The target is a bacterial DUF5615 domain-containing protein. Its binding site combines a short helix with neighboring strands and loops, and the binder is a 70-residue minibinder of three helices.

Target sequence: MNFFSDHDVYGQTIKFLHAHGHSVTRAQDVGLADAEDLEILRHATNHNLILLTRDSDFGILVFQQQEYSRGVIFLRVHPITLHAVHQQLLRVLAELTEAELYRSFITVESTRYRLRKLP

Starting binder: MRARIEWAMDIFFGYDREEKAKMMGMVEIRYLQLEAMLRRGEATPEIIEEYEIYREILERMRADMAEEAQ

Structure prediction before any mutation:
Amino acid sequence: MNFFSDHDVYGQTIKFLHAHGHSVTRAQDVGLADAEDLEILRHATNHNLILLTRDSDFGILVFQQQEYSRGVIFLRVHPITLHAVHQQLLRVLAELTEAELYRSFITVESTRYRLRKLP
Amino acid sequence: MRARIEWAMDIFFGYDREEKAKMMGMVEIRYLQLEAMLRRGEATPEIIEEYEIYREILERMRADMAEEAQ
Repeated sequence: MNFFSDHDVYGQTIKFLHAHGHSVTRAQDVGLADAEDLEILRHATNHNLILLTRDSDFGILVFQQQEYSRGVIFLRVHPITLHAVHQQLLRVLAELTEAELYRSFITVESTRYRLRKLP
Repeated sequence: MRARIEWAMDIFFGYDREEKAKMMGMVEIRYLQLEAMLRRGEATPEIIEEYEIYREILERMRADMAEEAQ
């Protein structure tokens, strides 16, 4: 799958996704290092990329956005939980198709993930 | 309109206290903007509906945060 990461996603998460055959473009790699969250969300949407973020603000931004996103994966992660959260991320990618991720906000935690599809 | 309200509340209930406070603040900002538009007579039917959605979610968020403060 093709992902877009905001600037707060850990490098270890990006390496993990690459190692499992996924493509990740970072905000800083496309000139968006200082971009506001809404601009980041719009970039991911316009380029058909799934947004990776550690910022809970994207939940309300997805709600407020009139254009629908490809999908947002919200990683509730910090350094000590990286391994556990990455295992749950693998479950998301194994259990959900791109069609199921479409218009969805997915919260990924150490012990579970939750999918919430926009109405 | 109901489906959007319930989606927002489902997201909110899944957040921790700090995340809830931040989301509620963002909702409040937009609510105040919509209210101001109504008071100036600038509201379309679409803006009136959005105002009603934000009013309800903000009311429910405030009630939840007040209970957590106990």

The target's helix presents I60 and F63, while the strands and loops supply F105, R76, R114 and R116. All structures and outcomes here are a model's predictions, plausible but untested by experiment. Every mutation is on the binder, and each variant builds on the working design, the best so far.

What do R4->N, I11->A and Y15->W do to the starting design?

Result: The variant ranks far lower. Originally, R4 and I11 on the binder's first helix rest against target F63 and F105 respectively, while loop residue Y15 hydrogen-bonds to the backbone of target S56. The variant cannot be placed reliably, so what becomes of these contacts is unknown.

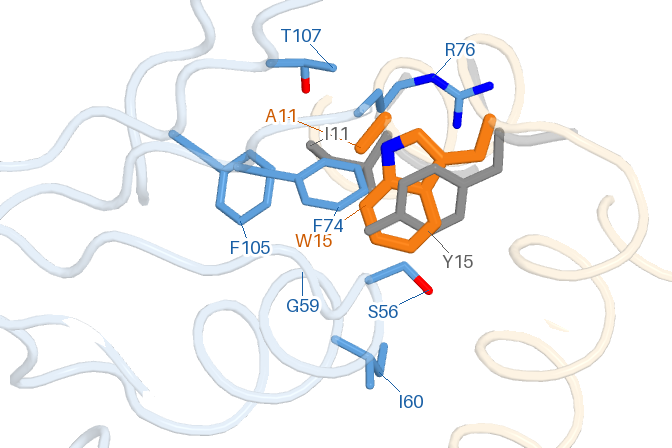
Y15->W and I11->A near target S56, F74 and F105, with old side chains gray, new ones orange and target residues blue. The close-ups each come from a single predicted structure, whose polar contacts are dashed; the text goes by what most predictions agree on, which may be fewer bonds.

How do Y15->L, D16->A and Y54->K fare?

Result: The calculation strongly disfavors them, finding no dependable binding mode. Binder D16 only grazes target R76, but leucine cannot reproduce Y15's hydrogen bond. On the third helix, lysine puts a charge where Y54 lay against target F63 and hydrogen-bonded to Q64. Either tyrosine could matter.

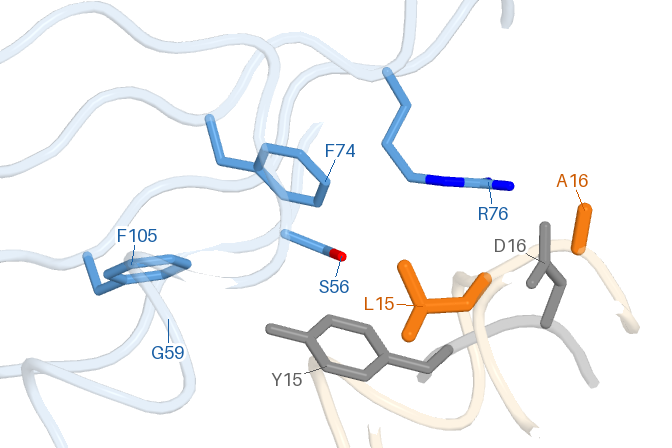
Y15->L and D16->A beside target S56, F74 and R76.

What about D16->Y, M23->L and Y54->L?

Result: Predicted affinity falls sharply. The binder's loop gains a bulky ring, a branched side chain replaces the flexible M23 against target I60, and position 54 loses the hydroxyl available to target Q64. The modelled complex is too uncertain to separate these effects.

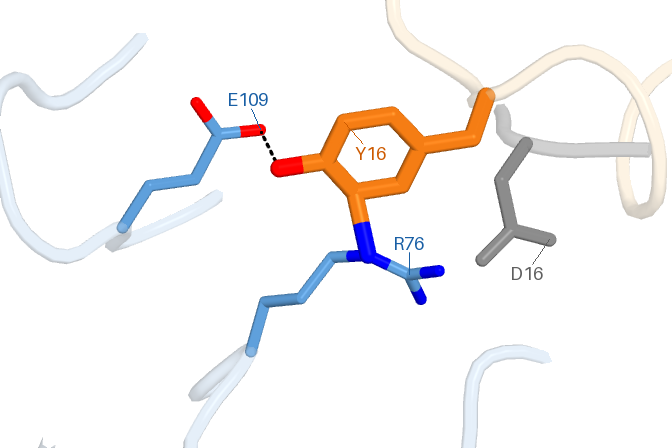
D16->Y with target R76 and E109.

What happens with W7->T, I11->D and I53->L?

Result: The set is predicted to be very damaging, with no trustworthy placement. Binder W7 normally nestles among target F63, F105, R116 and L118, and hydrogen-bonds to the target's backbone. Threonine probably leaves that space underfilled, while aspartate at 11 brings charge to a largely nonpolar contact.

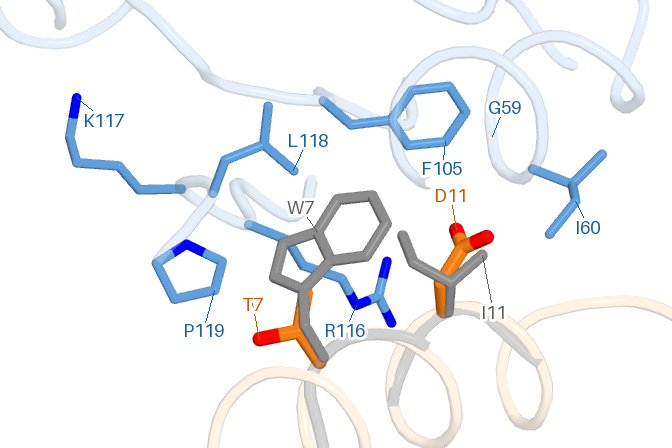
W7->T and I11->D near target F105, R116 and L118.

Where do A3->E, E19->D and Y54->F leave the design?

Result: It ranks far lower, and its position on the target is unresolved. Binder A3, which touched target P119, becomes charged; E19, which paired with target R76, shortens; and Y54 loses its hydroxyl. Two of these look conservative, yet each alters a potential polar contact.

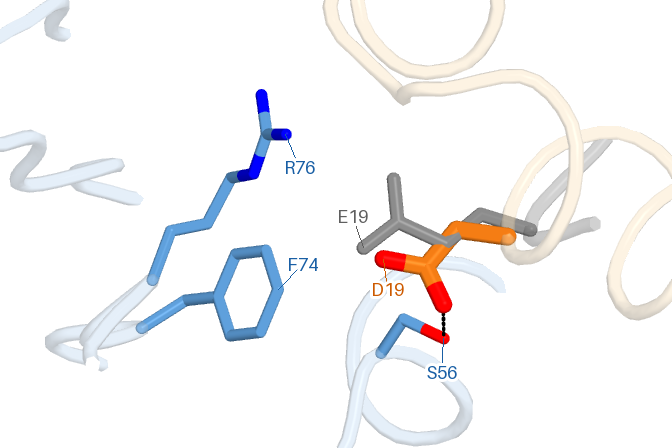
E19->D alongside target S56, F74 and R76.

What does I11->L do alone?

Result: Predicted affinity rises, and this becomes the working design. Leucine keeps the contacts with target F105 and R116 and also reaches G59. It is the same size as isoleucine but branches farther from the backbone, which seems to suit the space beside the glycine. The gain comes despite a lost hydrogen bond between binder G14 and target R76.

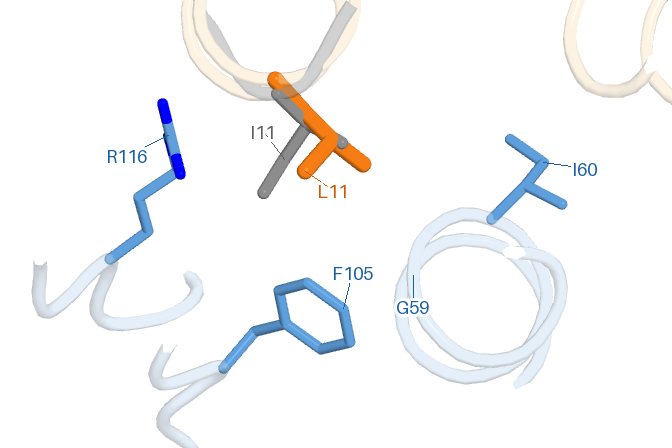
I11->L among target G59, F105 and R116.

How does K22->D, on the second helix, compare?

Result: It is predicted to be tolerated, ranking about level, and is not kept. Lysine's salt bridge with target D57 gives way to two neighboring negative charges. That would ordinarily cost something, so the contacts do not explain the outcome.

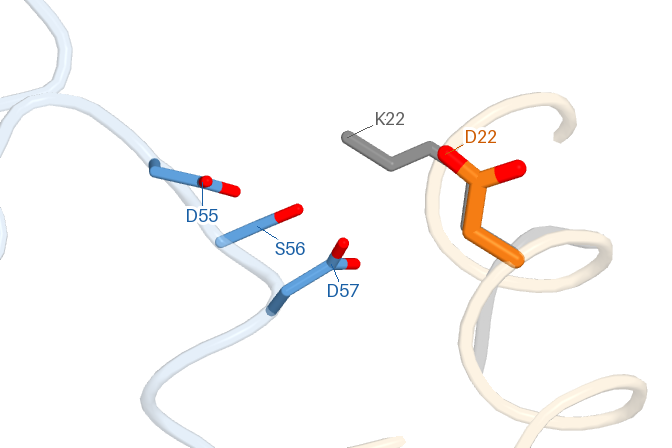
K22->D near target D55, S56 and D57.

What is the effect of A8->P?

Result: Predicted affinity drops steeply, and no reliable complex emerges. Binder A8 sits within the first helix, against target F63. Proline lacks the backbone hydrogen a helix needs, so it may distort the segment carrying binder W7 and L11.

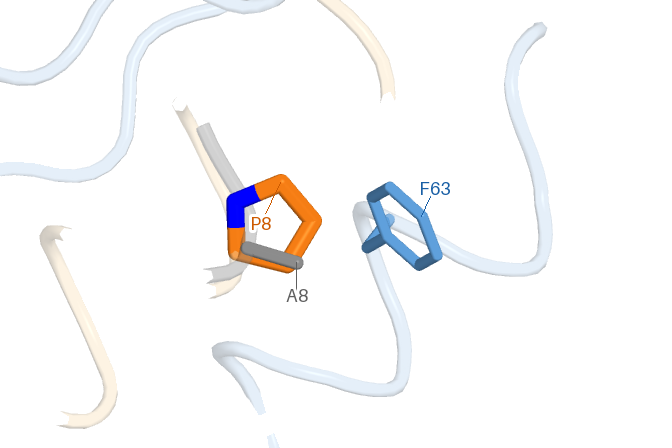
A8->P beside target F63.

And I53->L by itself?

Result: The ranking is essentially unchanged, so I53 stays. Leucine makes fuller contact with target F63, but binder R4 loses a hydrogen bond to that residue's backbone, and the two may cancel. This suggests the earlier loss involving I53->L owed more to W7->T or I11->D.

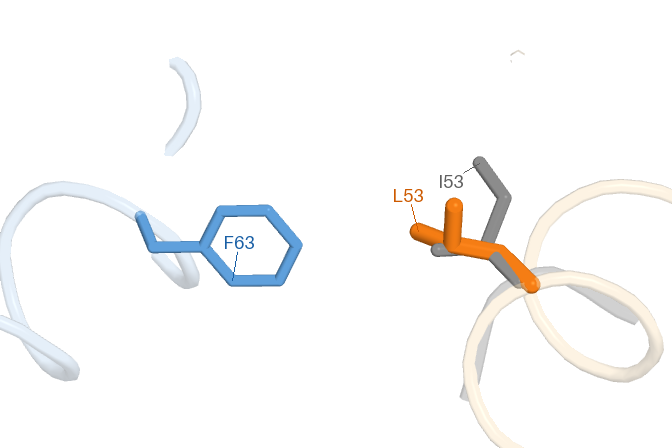
I53->L next to target F63.

What comes of A8->I?

Result: The mutation is predicted to be advantageous and joins L11 in the working design. Where alanine touched only target F63, isoleucine spans I60 and F63, probably covering this hydrophobic patch more fully. Target R76 also gains a hydrogen bond from binder G14 and a salt bridge with binder D16.

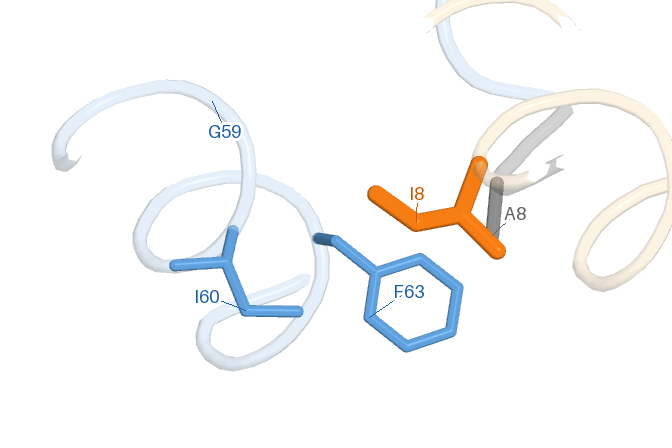
A8->I with target G59, I60 and F63.

How do D10->E, D16->N and E19->D perform together?

Result: They are disfavored by the calculation and set aside. Binder position 10 loses its salt bridges to target R114 and R116, and positions 16 and 19 lose theirs to R76. Two mutations preserve the negative charge, suggesting that reach and geometry matter as well.

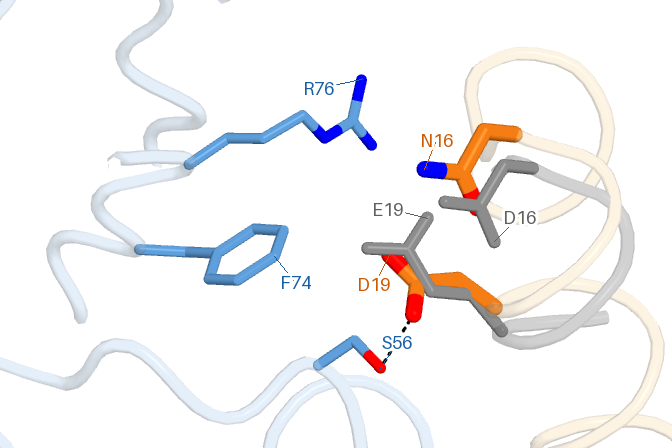
E19->D and D16->N near target S56 and R76.

What follows from I8->P, D16->E and Y54->E?

Result: The variant ranks far below the working design and has no credible docked arrangement. Proline again interrupts the first helix, now replacing the isoleucine against target I60 and F63. It is a likely contributor given its effect alone, though a charge at binder position 54 could also hurt.

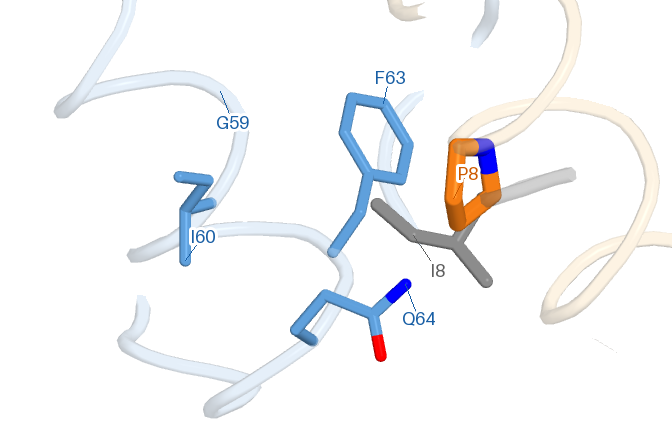
I8->P beside target I60, F63 and Q64.

What do W7->F, D10->G and Y54->H bring?

Result: Predicted affinity falls. Binder F7 occupies tryptophan's pocket but cannot hydrogen-bond to the backbone of target R116 and K117, and glycine gives up the salt bridges to target R114 and R116. Binder H54 keeps the hydrogen bond to target Q64 while losing contact with F63.

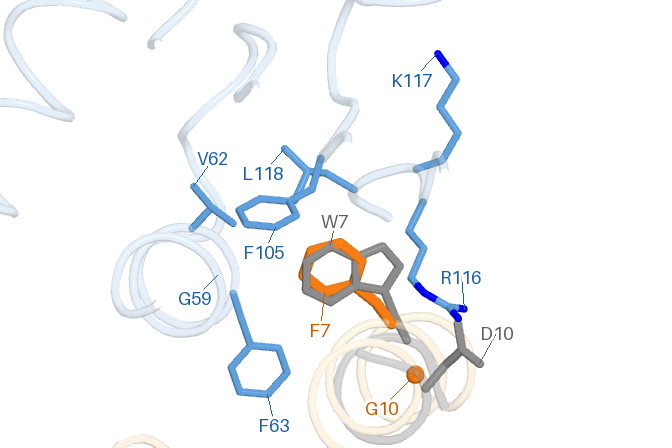
W7->F and D10->G among target F63, F105, R116 and K117.

How about R4->H, W7->S and I8->W?

Result: This combination is heavily disfavored, and the model cannot settle on a placement. All three original side chains touch target F63. Serine removes the large ring at binder position 7, and tryptophan at 8 may crowd a space that isoleucine fits.

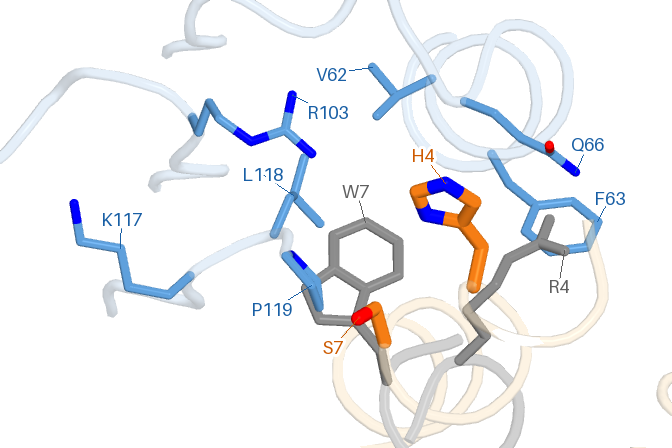
W7->S and R4->H near target F63, Q66 and P119.

What changes with W7->F, D10->G and L11->V?

Result: The design ranks lower. Binder positions 7 and 10 again lose their hydrogen bonds and salt bridges, and the shorter valine no longer reaches target G59. Both variants with F7 and G10 fall behind, which implicates that pair without separating its members.

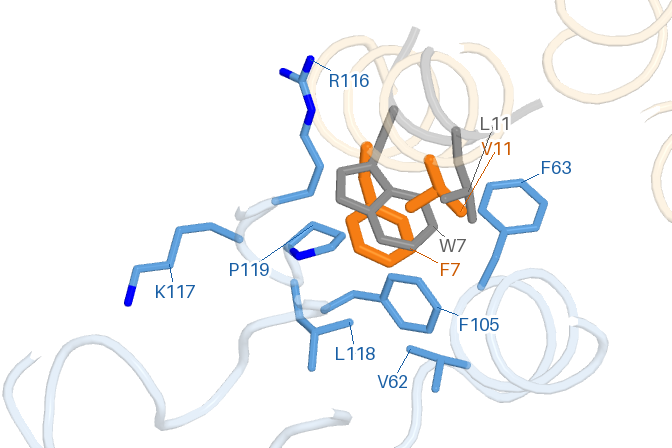
W7->F and L11->V with target F63, F105 and R116.

Where do K22->R, M26->F and Y54->H rank?

Result: They rank higher, and all three enter the working design. Binder R22 keeps a salt bridge with target D57. F26 lies across target D57, I60 and L61, as methionine did, and its backbone adds a hydrogen bond to Q64. Binder H54 still bonds to Q64 but leaves target F63, which binder I53 now contacts, while binder E50 gains a hydrogen bond to target Q66. These gains may outweigh the lost links from binder G14 and D16 to target R76, though no single mutation can be credited.

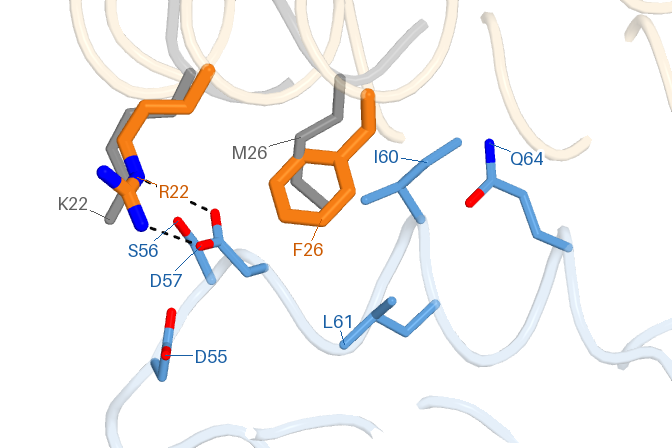
M26->F and K22->R beside target D57, I60, L61 and Q64.

The best design overall carries A8->I, I11->L, K22->R, M26->F and Y54->H. It ranks far above the start, with a confidently predicted interface.

Final binder: MRARIEWIMDLFFGYDREEKARMMGFVEIRYLQLEAMLRRGEATPEIIEEYEIHREILERMRADMAEEAQ

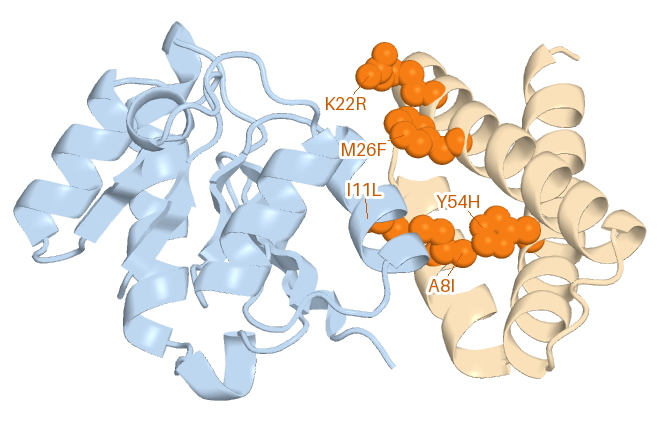
The final complex, with the target pale blue, the binder pale orange and side chains that differ from the start as orange spheres.

For this target, the predictions favor an intact first helix with a hydrophobic face: tryptophan at binder position 7 for packing and backbone hydrogen bonding, isoleucine at 8 across target I60 and F63, and leucine at 11 reaching target G59 and F105. The last two have the cleanest support, each improving the ranking alone.

Around that core, on evidence from combined mutations, they favor keeping binder D10 and E19 opposite the target's arginines and Y15 against target S56. They also favor a large hydrophobic residue at binder position 26 and a hydrogen-bonding ring at 54, while 22 and 53 appear more forgiving. They disfavor proline at 8, and combinations that shrink positions 7 or 11 or break the salt bridges to the target's arginines.